Side-chain swaps in a minibinder against a Streptomyces GAF and ANTAR domain-containing protein

Target, the GAF and ANTAR domain-containing protein (possibly one domain of it): MDAATLSLFTDTPHRQLLCATSDAALRLERLQFGLGEGPCVTAAREGAQVIVGDLRHDLSAWPLFGPCAQEQLTDVGAIYAFPLFSDTGSTLGTADLLCHRPLAPDPDAVEAAALAVRAASGALMRTFRETVVEGSSDLPPWEPEDILDSYWGLTHIAVSATAGALGITDDEALARLRARAFGTGRSLPDVANDVIADPVGWEKDAR

Starting binder: MRIRDLYELAEEIIEEWRGMSPEDAVKAFTYFLSPDELDEIMEENGFDPREFIEAIVYILFLAARILFDR

The two are predicted to dock like this:
């Protein structure tokens, strides 16, 4: 394996990337979030691992992610996505493992990786409980203090502003931002900056 | 505790598992992440929750490299 990521709330408007160990891993996570689909989104939604041993082959489960990944992630050959479970068994987020070359899954190594991810989930949940007991029940310890410098932070602000301005859900607001980004060939943060800078103009365009 | 100190701790833990079979490495990894062992690490190293989360991710990445890169 060449890189790993860890994300919380993966299939939600509140998705947060906790860590990515390489630029390729970061681009993978940004693409899946920007499109709202991909291996980690499927893993989170279904509560089951998703193993893609060769990205050059069948990505037909992801009609937007598949073509985009083949164009934009040419240095990624394999993606193994694992759900992170909370103590109650609900999906907390996902871990992605990626390789630059295609990597046929070894069933024993995949099972071992799934167990390691489950142990990491337990450790993360323990960290949350200790933070909540000491200070505040409302603030997760991983929330960035300089939110405007993060790819996801700008998007979260714009989603909240759009939802508030239009009286819609965060899910619908994110869908509108994604549609604008896709239709204009721009990134989510670039669209988010326009929303923050001109909320009235965004509202007119959202009609 | 600094992020660098967390990464150094993670490297030492993974080095103890170097040369194990994938199966044995995962057994050691899952035991190490048990509540009692985590309490000892937190108490001995005195790091904050954010830095601990980053160390967990780095340990998971190193374990994945051992599992798949044999």

All structures and effects on binding described here are presumably reasonable computational predictions, and none was measured.

Design 1. The starting binder served as the first working design, and with arginine in place of Ile53 it became inferior by the score. The isoleucine, in the binder's fourth helix, had rested against the target's Leu18 and Leu124. The variant could not be placed reliably on the target. In this sequence, a charged group probably substituted poorly for that nonpolar contact, and Ile53 was retained.

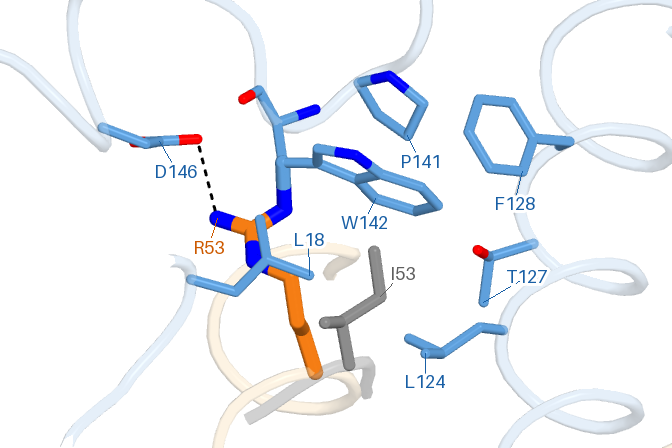
Arginine in place of binder Ile53 near target Leu18 and Leu124, with the old side chain gray, the new one orange and target residues blue. These views use one predicted model apiece and draw its polar contacts as dashes; the description keeps to bonds found in a majority of the models.

Design 2. Methionine in place of Phe61, also in the fourth helix, left the score essentially unchanged. Like the phenylalanine, it lay across the target's strand residues Asp2, Ala3 and Ala4, and it additionally reached target Thr21. A flexible nonpolar chain apparently covered this surface about as well as a ring. The working design kept Phe61.

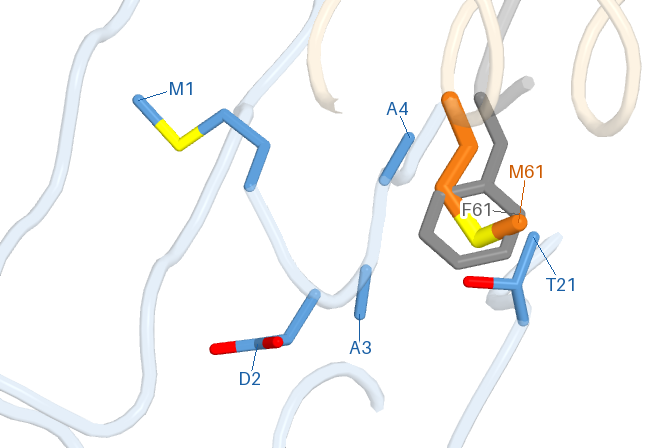
Methionine in place of binder Phe61, with target Asp2, Ala3, Ala4 and Thr21.

Design 3. Glycine in place of Val57 gave a design that was superior by the score. The valine had pressed against target Leu6 and Cys19, which the glycine only grazed, while binder Ile56 gained contact with target Leu124. Glycine usually destabilizes a helix, but removing the side chain may have let the fourth helix settle better against the target. Gly57 entered the working design.

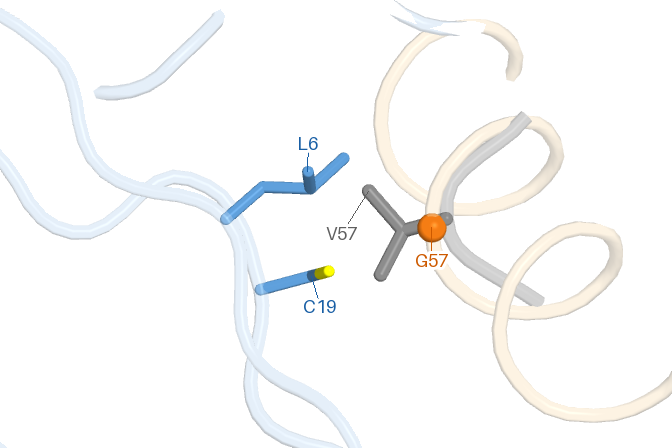
Glycine in place of binder Val57, with target Leu6 and Cys19.

Design 4. Three swaps were combined in the fourth helix: lysine in place of Arg50, leucine in place of Glu54 and tryptophan in place of Phe68. By the score, the result was inferior. Arg50 had touched target Pro141 and formed a salt bridge with target Glu145, whereas the lysine found no lasting partner. Position 54 remained peripheral, and the tryptophan met the same target residues as Phe68, including Met1, Tyr80 and Leu103. The lost salt bridge or the bulkier ring could have mattered, but their effects were not separated. All three swaps were dropped.

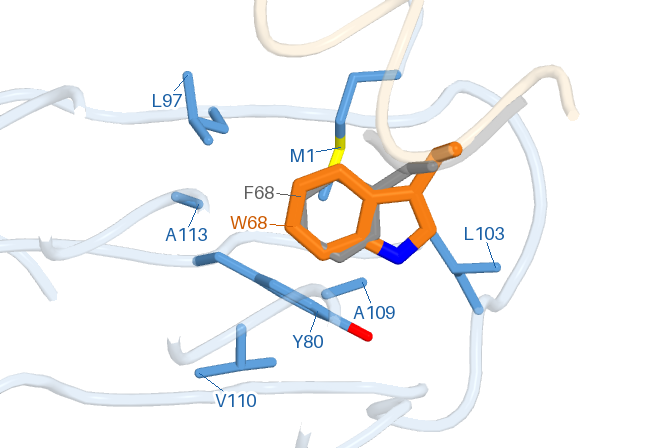
Tryptophan in place of binder Phe68, with target Met1, Tyr80, Leu103, Ala109, Val110 and Ala113.

Design 5. With arginine in place of Pro22, in the binder's second helix, the design was superior by the score. The proline had scarcely reached target Ala112. The arginine lay along the target's Ala109 and Ala112 and formed a salt bridge with its loop residue Asp106. A long side chain with a positive tip plausibly suited this spot, where small nonpolar residues adjoin an acidic one. Arg22 was carried forward.

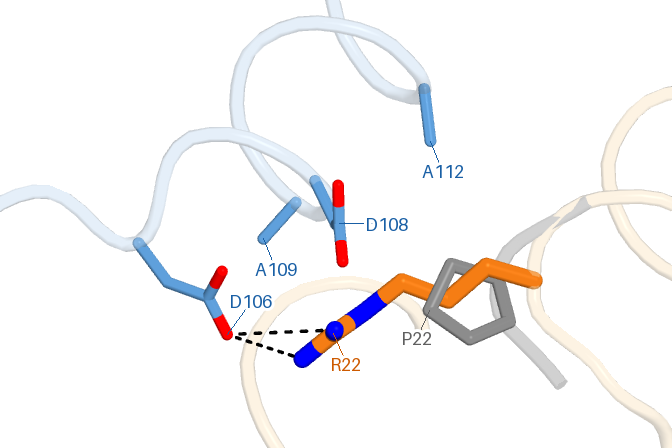
Arginine in place of binder Pro22, with target Asp106, Asp108, Ala109 and Ala112.

Design 6. Tyrosine in place of Pro49, in the fourth helix, proved superior by the score. The contact at this position moved from target Thr131 to target Thr127. Binder Phe52 gained contact with target Ala123, while binder Leu38 and Ile56 lost it. The broad ring may have covered the target helix better, although this reshuffling did not clearly explain the gain. Tyr49 joined the working design.

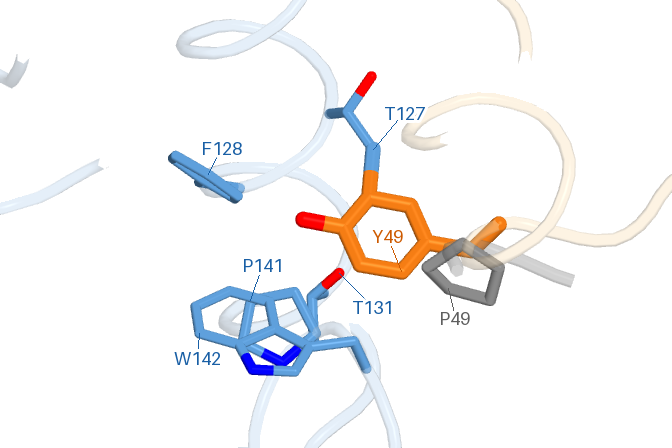
Tyrosine in place of binder Pro49, with target Thr127 and Thr131.

Design 7. Alanine in place of Leu60 made the design far inferior by the score. From the middle of the fourth helix, the leucine had reached Ala116 and Val117 on the target helix. With alanine, no dependable arrangement of the complex emerged. A lone methyl group probably left a gap at the center of the nonpolar interface, and the swap was discarded.

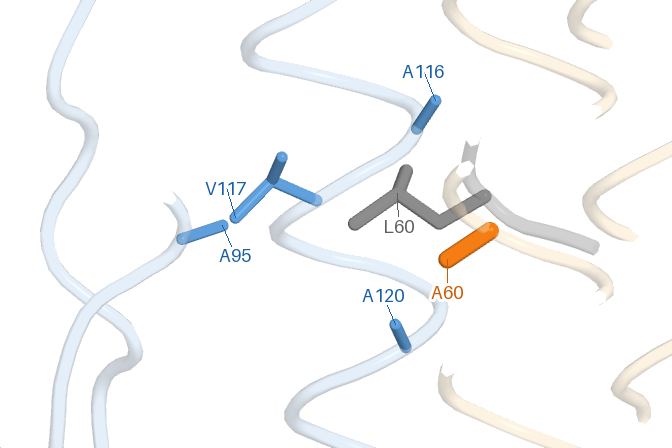
Alanine in place of binder Leu60, with target Ala116, Val117 and Ala120.

Design 8. Valine in place of Leu67, near the end of the fourth helix, was far inferior by the score. The leucine had touched target Ala112, and the valine touched both this residue and target Ala109. Contacts elsewhere were gained as well as lost, so they offered little explanation for so large a drop. Valine's shorter, beta-branched side chain, which is less favorable in helices, may have been responsible. Leu67 stayed.

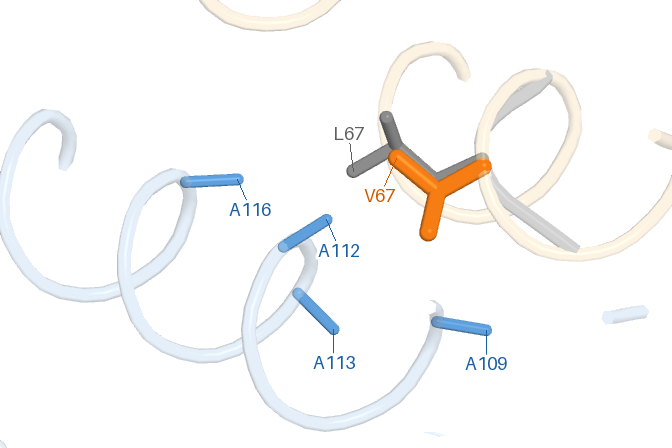
Valine in place of binder Leu67, with target Ala109 and Ala112.

Design 9. With phenylalanine in place of Leu67, the design was about level with the working design by the score. The ring preserved the contact with target Ala112 and extended to target Ala113 and Ala116. Together with design 8, this suggested that the alanine-rich surface needed at least the reach of leucine but did not reward further bulk. Leucine was again retained.

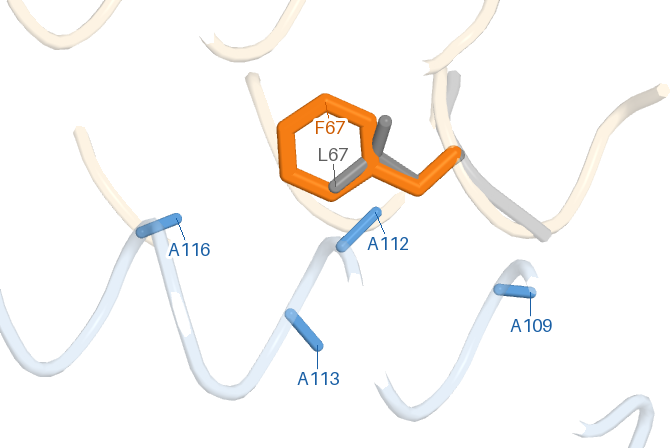
Phenylalanine in place of binder Leu67, with target Ala112, Ala113 and Ala116.

Design 10. Glutamate in place of Arg50, arginine in place of Ile53 and valine in place of Ala64 together gave a design superior by the score. Arg50 had rested on target Trp142, whereas the glutamate merely brushed target Thr131. Arg53 gave up the isoleucine's contact with target Leu18, kept target Leu124 and Phe128, added Thr127 and hydrogen-bonded to Thr131. Val64 reached target Met1 as well as Leu97, which the alanine had already touched. Binder Tyr49 and the backbone of binder Pro35 also gained hydrogen bonds to target Arg126.

No single swap could be credited. Since Arg53 had been unfavorable in design 1, its effect seemed to depend on its surroundings, perhaps on having Glu50 rather than another arginine one helical turn away. All three swaps entered the working design.

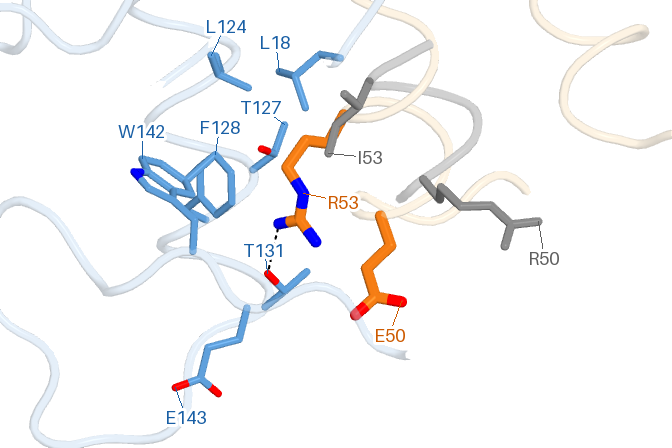
Arginine in place of binder Ile53 and glutamate in place of binder Arg50, with target Leu124, Thr127, Phe128, Thr131 and Trp142.

Design 11. Lysine in place of Leu60 was far inferior by the score. The leucine had sat against target Ala116, Val117 and Ala120, and the lysine variant had no convincing modelled placement. These residues offer no partner for a buried charge. Taken with design 7, the result implied that position 60 needed both bulk and nonpolar character, and Leu60 remained.

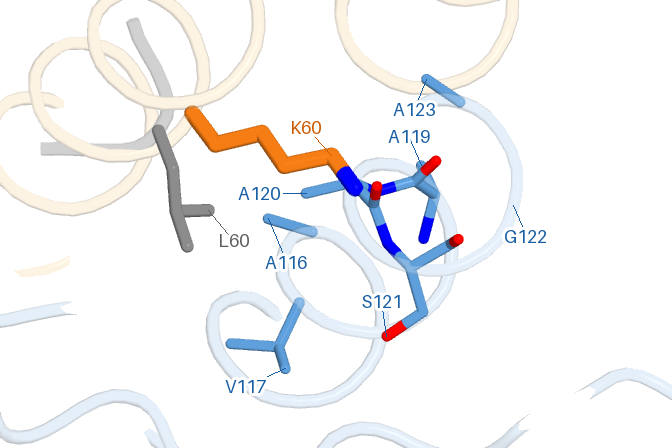
Lysine in place of binder Leu60, overlaid on the earlier design's pose, with target Ala116, Val117 and Ala120.

Design 12. When lysine was put in place of Ile56, the design was far inferior by the score. One helical turn from Leu60, the isoleucine had fitted against target Ala120, Ala123 and Leu124. The position of the variant on the target was again uncertain, probably because the same nonpolar strip could not compensate for taking a charge out of water. The swap was not kept.

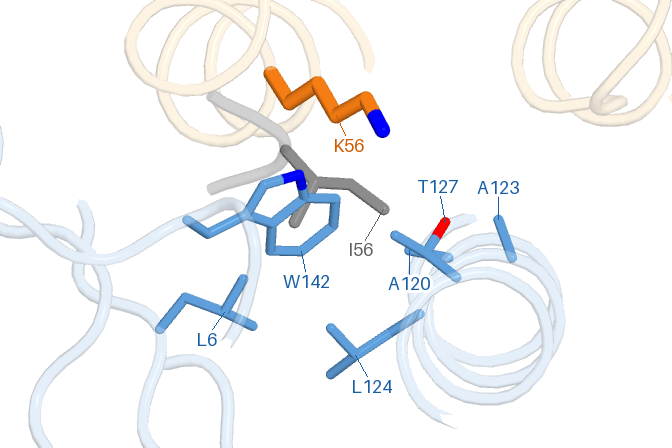
Lysine in place of binder Ile56, with target Ala120, Ala123 and Leu124.

Design 13. Arginine in place of Asp39, in the binder's third helix, made no appreciable difference to the score. The aspartate's salt bridge with target Arg126 disappeared, and the new side chain made no persistent target contact. Arg126 also lost its hydrogen bonds to binder Pro35 and Tyr49 but gained one to the backbone of binder Leu33. The salt bridge thus appeared dispensable, perhaps because Arg126 could find another partner. The working design kept Asp39.

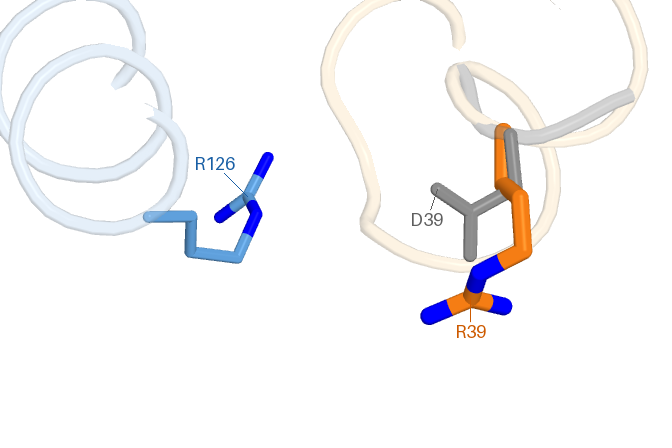
Arginine in place of binder Asp39, with target Arg126.

Design 14. The score rated threonine in place of Phe52 as inferior. The ring, in the fourth helix, had covered target Ala123 and Thr127, whereas the threonine hardly met Thr127. The hydrogen bonds from binder Pro35 and Tyr49 to target Arg126 were also lost, although design 13 had tolerated that. Reduced nonpolar coverage was therefore the likelier cause, and Phe52 stayed.

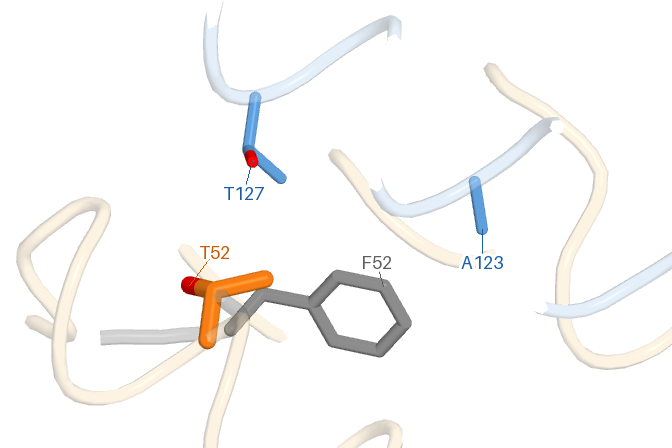
Threonine in place of binder Phe52, with target Ala123 and Thr127.

Design 15. Methionine in place of Phe61, now in the updated working design, was comparable by the score. It preserved the contacts with target Asp2, Ala3 and Ala4 and traded target Thr21 for Met1. As in design 2, this strand surface seemed to accept either large nonpolar residue. The swap was not adopted.

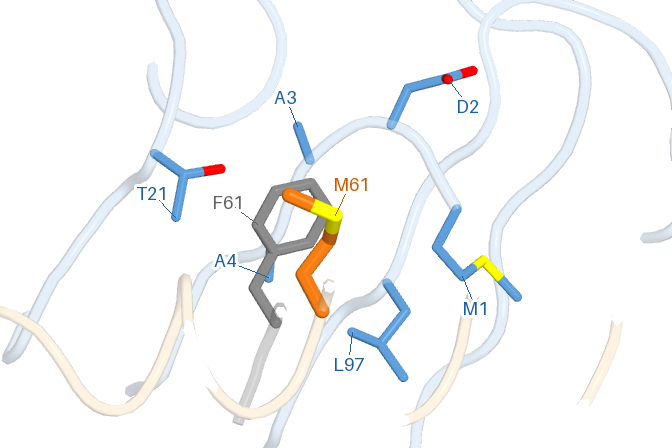
Methionine in place of binder Phe61, with target Met1, Asp2, Ala3, Ala4 and Thr21.

Design 16. Glutamine in place of Gly57 yielded a design far inferior by the score. The glycine had only skimmed target Leu6 and Cys19, and no trustworthy complex was obtained with glutamine. Given that glycine had also outperformed valine, the sparse contact probably marked a tight approach with little room for a side chain. Gly57 was retained.

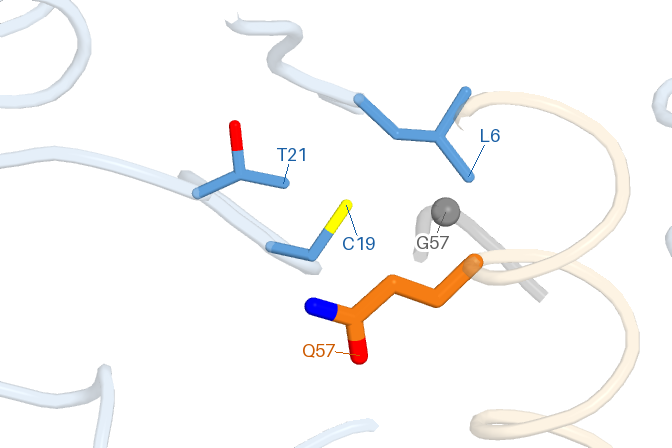
Glutamine in place of binder Gly57, with target Leu6, Cys19 and Thr21.

Design 17. Isoleucine in place of Arg22, asparagine in place of Asp39 and methionine in place of Glu54 were together inferior by the score. The isoleucine touched only target Asp108, giving up the arginine's salt bridge with target Asp106 and its contacts with Ala109 and Ala112. Asn39 did not maintain the link to target Arg126, and position 54 still only grazed target Leu18. Designs 5 and 13 pointed to the loss of Arg22 as the likeliest cause, although this swap was not tested alone. None of the three was kept.

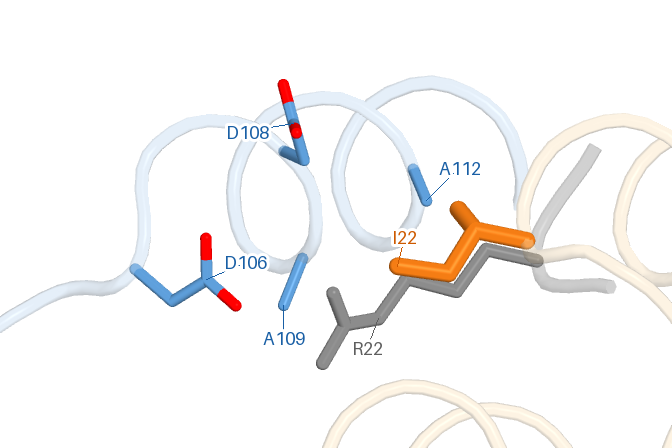
Isoleucine in place of binder Arg22, with target Asp106, Asp108, Ala109 and Ala112.

Design 10 was the best overall. It carried Arg22, Tyr49, Glu50, Arg53, Gly57 and Val64, was far superior to the starting binder by the score, and had a confidently predicted interface.

Final binder: MRIRDLYELAEEIIEEWRGMSREDAVKAFTYFLSPDELDEIMEENGFDYEEFREAIGYILFLAVRILFDR

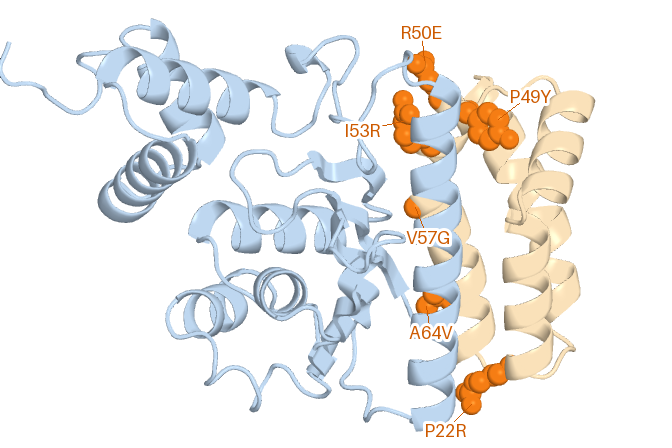
The whole final complex, with the target pale blue, the binder pale orange and the side chains that differ from the start shown as orange spheres.

The predictions favored a binder that covered the alanine-rich target helix, from Ala109 to Thr127, with substantial nonpolar side chains. Binder Ile56 and Leu60 formed the center, flanked by a ring at position 52 and leucine or phenylalanine at 67. Binder Val26, Phe29, Leu33 and Phe68 also lined this helix but were never varied alone. Against the target's first strand, phenylalanine or methionine served at binder position 61, while glycine was preferred at 57, facing target Leu6 and Cys19.

At the edges, the predictions favored arginine at binder position 22, within reach of target Asp106, and tyrosine at 49, over target Thr127. Arg53 was favored only as part of a set with Glu50 and Val64, and the salt bridge from binder Asp39 appeared optional. The binder changes to avoid for predicted binding were lysine at 56 or 60, smaller side chains at 52, 60 or 67, and added bulk at 57.